# Designing a minibinder against an SDR family oxidoreductase

A phenylalanine stands out from a helix of the target, an SDR family oxidoreductase from Nocardiopsis kunsanensis. The starting design, an 82-residue minibinder, gathers hydrophobic side chains around it and pairs one of its own strands with a target strand nearby. All structures and outcomes here are computed predictions, and none comes from an experiment.

Target sequence: MHDELQVLGLRVADFFAQLAPTLAAELSPKGITVNVVNPGPVPTGYMSEDDIAQVTPEFALGRMASTDDPACLVAWLTTDEASWVTGQVISADGGFSV

Starting binder: MRLVKTETPDGGLLIEIISEDTGRVVARFYLEDDRLVLVEFQPPPDGADMFEVVIARDEKLPLDSSDLGVLVEIIMDIFDAA

A model of the two together, with the target as the first chain:
């Protein structure tokens, strides 16, 4: 979480929990869906083996994320199959937040 | 809080939220095509979470100026209420 938002008393997650449903409600009459994907930690390729080993157990699904993991959901949310999903904040984070 | 909009060189829109108390950028939003693609908070460390807002339509249509106005208004309302 970024410290500047916490100093203001607004967590990043709280910001998106307000943004998603509010924007979705305003745009839904036009058939537009709005969702937020929280990817959790995704390594940039600069993490050491020790850093990875320390973080990996925090994923309930038992492995470190790759960039493809949240990207698959993002892509699916743009499809017609996802047209009934709107106003949501979805953690695609391998259970990191649970 | 103060909001600043800037056109990027590639024709996208950068939205910055600035603390009036510190003068620092609290948040940056990139709006590109039909997506608010990136939320970046200054200064992020390596490996910072990158929430992505997915705005999707049944058809391939860009957001119009009224849609952008709604987005900006909601962003500012959330920050003003904080």
């Amino acid at each position: 979480m970024h410290d500047e938002l916490q100093v203001l008393g607004l967590r990043v997650a709280d910001f998106f929990a307000q943004l998603a449903p509010t924007l979705a409600a305003e745009l839904s009459p036009k058939g537009i869906t709005v969702n937020v994907v929280n990817p959790g930690p995704v390594p940039t390729g600069y993490m050491s083996e020790d850093d990875i080993a320390q973080v990996t157990p925090e994923f309930a699904l038992g492995r470190m994320a790759s960039t493809d993991d949240p990207a698959c959901l993002v892509a699916w949310l743009t499809t017609d199959e996802a047209s009934w999903v709107t106003g949501q904040v979805i953690s695609a984070d391998g259970g990191f937040s649970v | 809080m103060r909001l600043v909009k800037t056109e990027t060189p590639d024709g996208g829109l950068l939205i910055e939220i600035i603390s009036e108390d510190t003068g620092r950028v609290v948040a940056r939003f990139y709006l590109e095509d039909d997506r608010l693609v990136l939320v970046e908070f200054q200064p992020p460390p390596d490996g910072a979470d990158m929430f992505e807002v997915v705005i999707a339509r049944d058809e391939k249509l860009p957001l119009d100026s009224s849609d952008l106005g709604v987005l900006v208004e909601i962003i500012m309302d959330i920050f003003d209420a904080a």

Each round makes substitutions in the best binder so far, the incumbent, and compares the variant with it.

## The edges of the site

Problem 1. If the A48L variant were made, would it lose grip on the target?

Solution. No, its grip is predicted to tighten. The binder's Ala48 sits in a loop with no steady contact, whereas leucine reaches the target's Met47. The added hydrophobic contact probably helps, though packing also shifts elsewhere. A48L is carried forward.

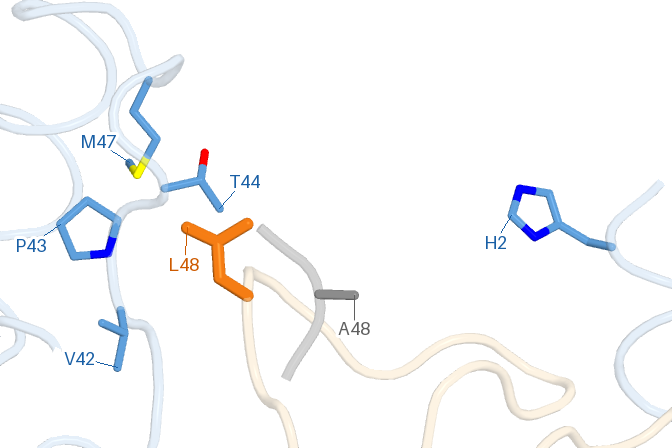
A48L near target Met47, Pro43 and Thr44, with the old side chain gray, the new one orange and target residues blue. Here and below, any dashes link polar atoms that lie close in one sampled model; the text follows the consensus of the predictions, so the two can differ.

Problem 2. Suppose D64Q and F79M were introduced together. What would happen to binding?

Solution. It is predicted to weaken sharply, so the incumbent stays. The binder's loop residue Asp64 grazes target Lys30, a contact glutamine gives up. On the binder's helix, Phe79 covers target Leu8, Leu10 and Phe15, while methionine reaches only Phe15. Either loss could contribute.

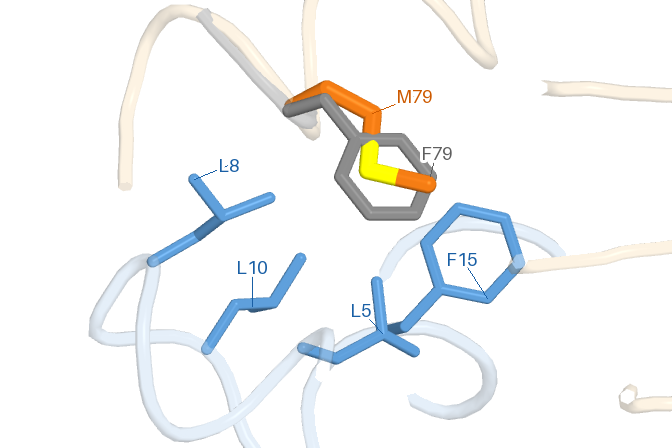
F79M with target Leu5, Leu8, Leu10 and Phe15.

Problem 3. Does the A56K variant hold onto the target as well as the incumbent?

Solution. Yes, and the prediction is that it holds even better. Ala56, in the binder's pairing strand, makes a backbone hydrogen bond to target Thr33 and rests against Thr78. Lysine keeps both and adds a salt bridge to target Asp80 and a hydrogen bond to Ser83. A long, positive side chain seems well suited to this polar edge. A56K is carried forward.

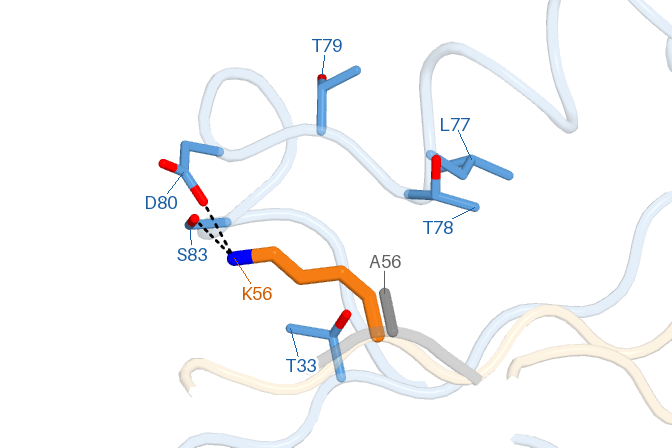
A56K with target Thr33, Thr78, Asp80 and Ser83.

Problem 4. Could D49P give the binder a tighter hold?

Solution. No, the predicted hold is far looser, and the substitution is dropped. Neither residue at this binder loop position touches the target steadily, so contacts do not explain the result. Proline may restrict the loop to an unsuitable shape.

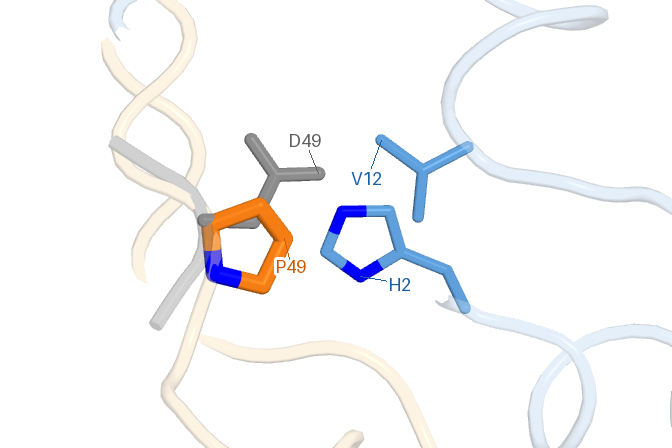
D49P with target His2 and Val12.

## The pairing strand and the hydrophobic patch

Problem 5. Would a variant with L36V and E52L lose grip?

Solution. Yes, its modelled grip loosens greatly, and the incumbent stands. The binder's strand residue Leu36 brushes target Leu19, which valine does not reach. In the pairing strand, Glu52 makes a backbone hydrogen bond to target Val37 and lies against Val74, but leucine only skims Asn35 and Val36 as the whole binder shifts. Disturbed strand pairing is a plausible cause, though it cannot be assigned to either substitution.

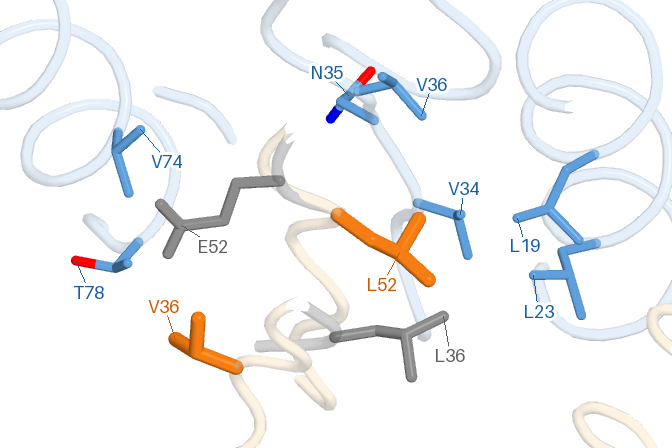
E52L and L36V with target Leu19, Asn35, Val36 and Val74.

Problem 6. Suppose F51I and I78Q were introduced. How would binding respond?

Solution. It is expected to weaken drastically, and neither is kept. The binder's loop residue Phe51 lies on target Val12, Phe16 and Asn38, and its helix residue Ile78 on target Phe15, Gln18 and Leu19. The variant cannot be placed reliably, so there are no new contacts to compare. One substitution removes an aromatic ring, and the other brings a polar amide to a largely hydrophobic surface.

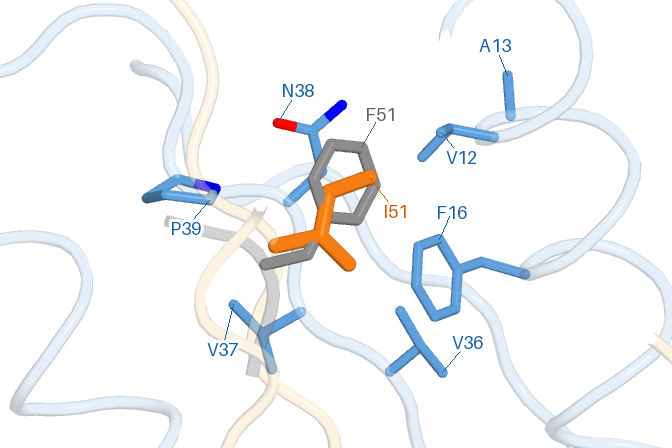
F51I with target Val12, Phe16, Val36 and Asn38.

Problem 7. With L48I and I78T, does the binder still hold on as well?

Solution. No, it is predicted to hold far less well, so the incumbent remains. The binder's Leu48, which now leans on target Tyr46, loses steady contact as isoleucine. Threonine at binder position 78 keeps target Phe15 and Gln18 but misses Leu19. Both changes shorten a side chain's reach, and the cost may be shared.

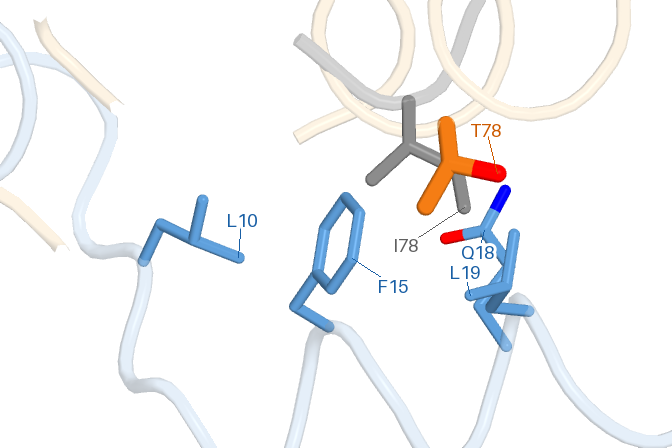
I78T with target Leu10, Phe15, Gln18 and Leu19.

Problem 8. Could F51H with E52V tighten the hold?

Solution. No, the computed hold is much looser, and both are discarded. Histidine at binder position 51 keeps target Phe16 and Asn38 but trades Val12 for Val36. Valine at 52 preserves the backbone bond to target Val37 and the contact with Val74. The binder's Phe41 also slips off target Leu10 and Arg11. The more polar ring may fit poorly here, but its effect is not isolated.

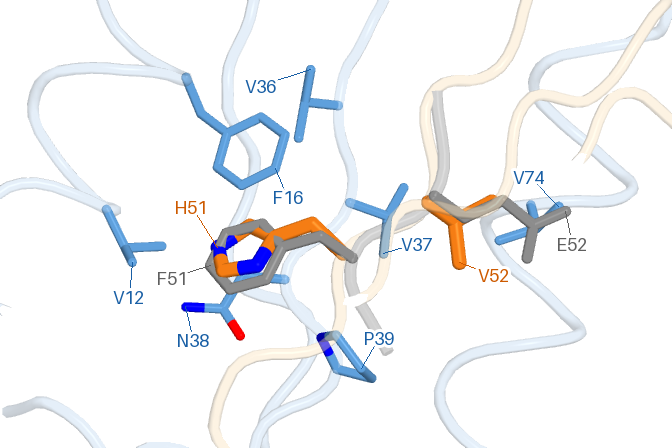
F51H and E52V with target Val12, Phe16, Val37 and Val74.

Problem 9. If I78Q were made alone, would the binder lose grip?

Solution. Yes, a large loss is predicted, and the incumbent is unchanged. Without the isoleucine that covers target Phe15, Gln18 and Leu19, no trustworthy binding position emerges. Burying an amide here is probably costly. This substitution could account for round 6 by itself, which leaves the effect of F51I unknown.

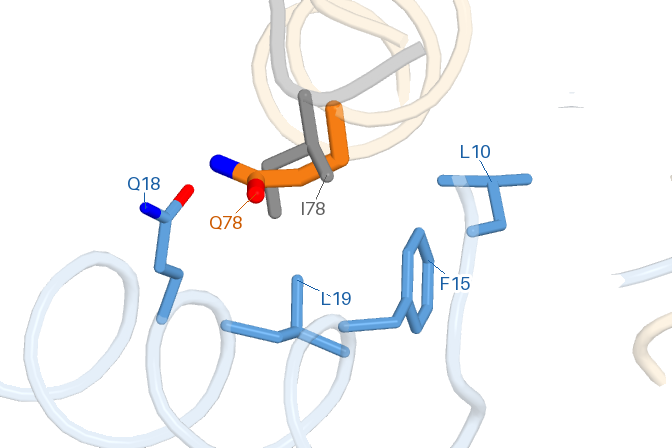
I78Q with target Leu10, Phe15, Gln18 and Leu19.

## Around the target's helix

Problem 10. Suppose D21R were introduced. What would happen to binding?

Solution. Little change is predicted, so the incumbent keeps its place. This binder loop position makes no steady target contact as aspartate or arginine, which may be why reversing its charge matters little in this design.

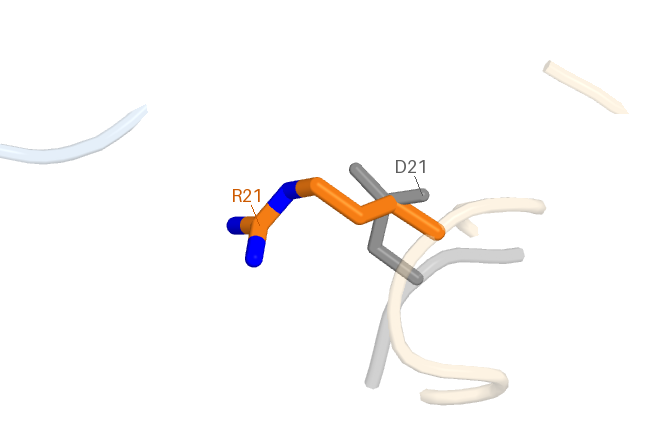
D21R, with no target residue close enough to draw.

Problem 11. Does a variant with F29L and I74P hold on as well as before?

Solution. No, its predicted hold is far weaker, and neither is adopted. The binder's strand residue Phe29 meets target Phe15 and Phe16, while Ile74 in its helix lies along target Thr22, Leu23 and Glu26. The variant has no dependable placement. Leucine gives up aromatic packing and proline tends to break helices, so either could be responsible.

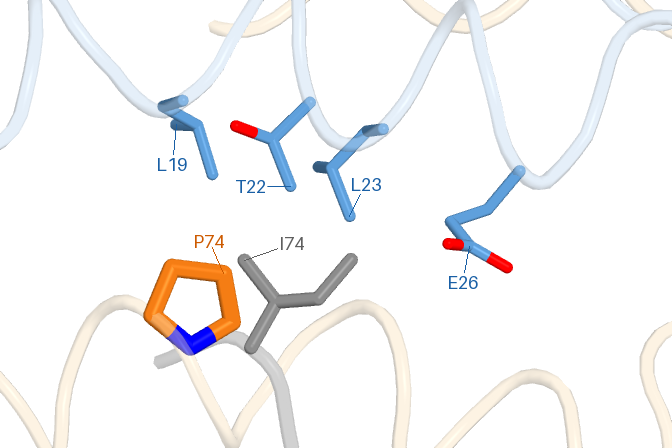
I74P with target Leu19, Thr22, Leu23 and Glu26.

Problem 12. Could F41I give a tighter hold?

Solution. No, the modelled hold is looser, and phenylalanine stays. From a binder strand, Phe41 spans target Leu10, Arg11, Val12 and Phe15. Isoleucine touches only Val12, suggesting that this spot needs the breadth of a ring as well as hydrophobicity.

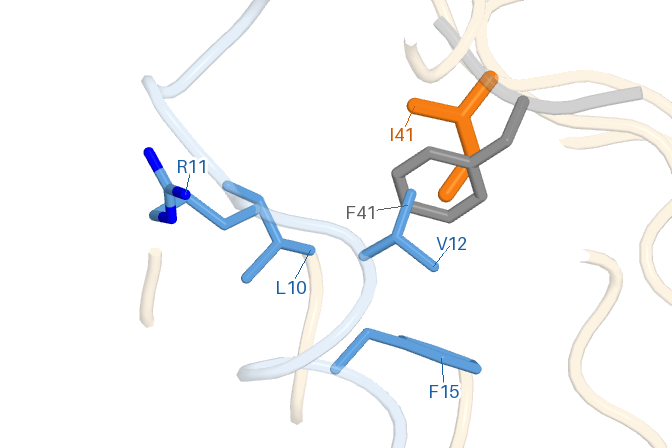
F41I with target Leu10, Arg11, Val12 and Phe15.

Problem 13. Would the D64M variant lose grip?

Solution. Yes, its grip is expected to loosen, so it is set aside. In this incumbent, the binder's Asp64 forms a salt bridge with target Lys30. Methionine makes no steady contact, like glutamine in round 2, so the negative charge appears useful here.

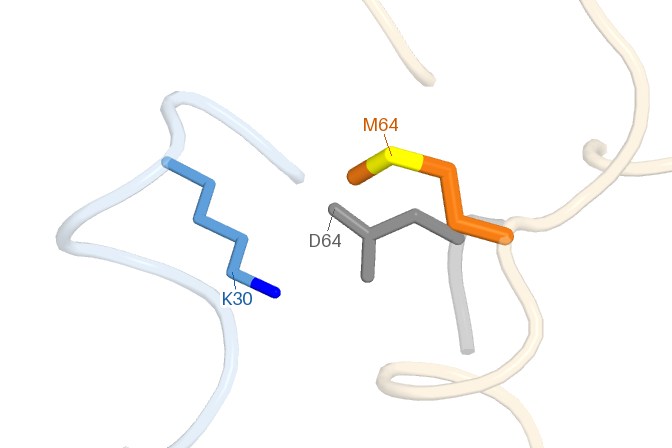
D64M with target Lys30.

Problem 14. Suppose I55F and D67E were introduced. How would binding change?

Solution. It is predicted to improve. In the binder's pairing strand, Ile55 touches only target Val34, while phenylalanine also reaches Leu23, Leu27 and Ile32. On the binder's helix, glutamate keeps Asp67's salt bridge to target Lys30 and its packing against Leu27 and Lys30, and adds Ile32. The larger side chains seem to fill the space between the target's helix and strand, though neither can be credited alone. Both are carried forward.

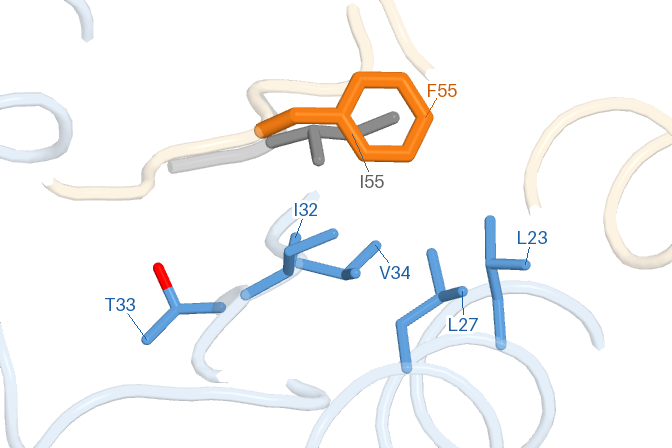
I55F with target Leu23, Leu27, Ile32 and Val34.

## The rim and the helix face

Problem 15. With D49P, does the new incumbent still hold on as well?

Solution. No, the predicted hold is much weaker, and aspartate stays. The binder's Asp49 now touches target Gly40, and proline adds Pro39. Elsewhere, however, binder Phe41 leaves target Arg11, Pro45 leaves Val12, and the Asp64 salt bridge disappears. Together with round 4, this suggests that proline distorts the loop.

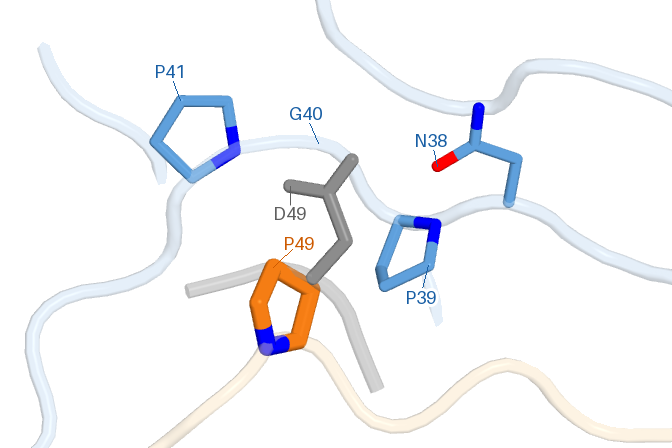
D49P with target Asn38, Pro39, Gly40 and Pro41.

Problem 16. Could I78Q tighten this incumbent's hold?

Solution. No, the computed hold is looser, though the drop is smaller than in round 9, and isoleucine is retained. Glutamine rests on target Phe15 and hydrogen-bonds to its backbone, but gives up Leu10, Gln18 and Leu19. The new bond apparently does not repay the lost packing.

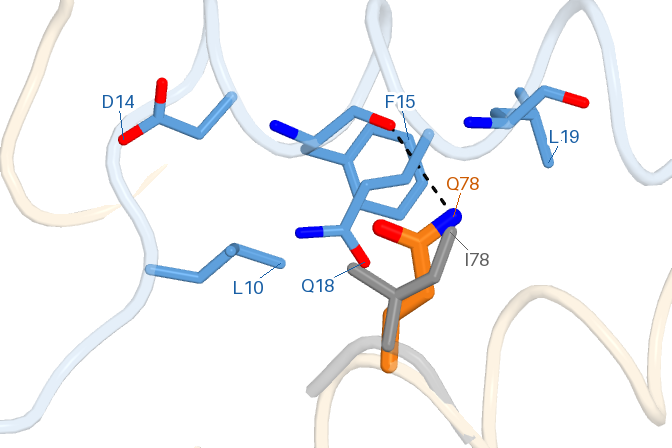
I78Q with target Leu10, Phe15, Gln18 and Leu19.

Problem 17. If P44E were made, would the binder lose grip?

Solution. No, its predicted grip stays about the same, and the incumbent stands. Neither proline nor glutamate in this binder loop makes steady contact with the target, which fits the neutral result.

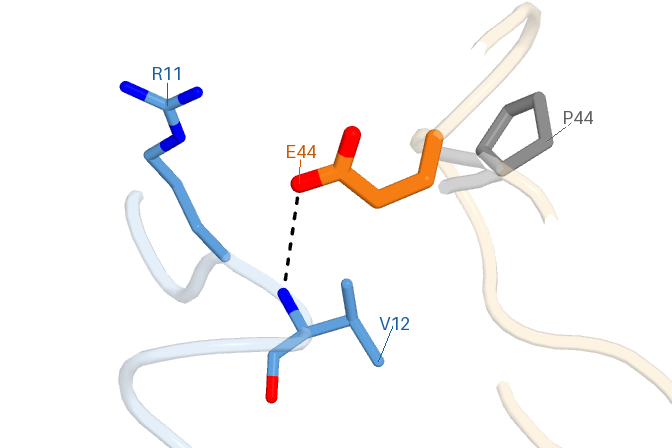
P44E with target Arg11 and Val12.

Problem 18. Suppose D21R were introduced into the present incumbent. What would happen to binding?

Solution. It is expected to weaken, so aspartate is kept. The binder's Asp21 has no steady contact, while arginine now forms a salt bridge with target Glu4. The contacts do not explain the decline. A new charge pair is no guarantee of a gain, and a substitution that is neutral in one design can cost in another.

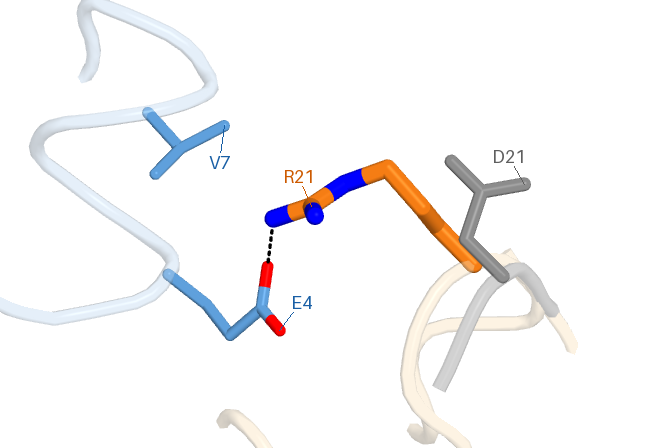
D21R with target Glu4 and Val7.

Problem 19. Does the K56Y variant hold on as well as the incumbent?

Solution. No, it is predicted to hold far less well and is not adopted. The binder's Lys56 engages target Thr33, Thr78, Asp80 and Ser83, whereas the tyrosine variant finds no reliable binding position. Tyrosine cannot make the salt bridge, but neither could the original alanine, so its bulky ring may also crowd the strand pairing.

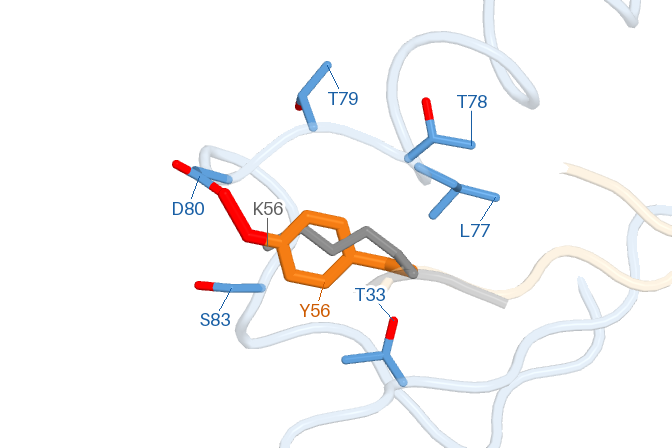
K56Y with target Thr33, Thr78, Asp80 and Ser83.

## What the target wants from a binder

The best design is the incumbent from round 14, carrying A48L, I55F, A56K and D67E. It is predicted to bind far better than the starting design, and its interface is modelled with confidence.

Best binder: MRLVKTETPDGGLLIEIISEDTGRVVARFYLEDDRLVLVEFQPPPDGLDMFEVVFKRDEKLPLDSSELGVLVEIIMDIFDAA

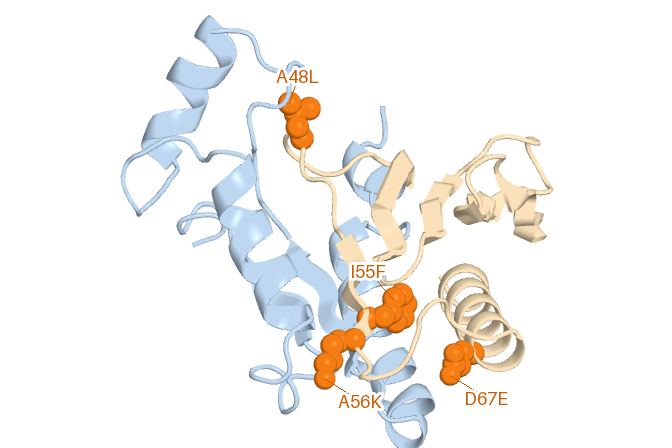
The final complex, with the target pale blue, the binder pale orange and the side chains that differ from the start as orange spheres.

The predictions favor a paired strand beside a broad hydrophobic contact. Binder positions 52, 54 and 56 make backbone hydrogen bonds to target Val37, Asn35 and Thr33. Around target Phe15, the clearest preferences are a broad aromatic ring at binder position 41 and a hydrophobic residue such as isoleucine at 78. The binder's Phe29, Phe51, Ile74 and Phe79 also cover the target's helix, although each was changed only alongside another residue.

Toward the edges, the predictions favor leucine at binder position 48 near target Tyr46 and Met47, lysine at 56 for target Asp80 and Ser83, and aspartate at 64 for target Lys30. Phenylalanine at 55 and glutamate at 67 are favored as a pair, filling in around target Leu27 and Ile32.

They disfavor a polar side chain at binder position 78, a smaller one at 41, an uncharged one at 64, tyrosine at 56 and proline at 49. New charges at the outlying loop positions 21 and 44 bring no predicted benefit.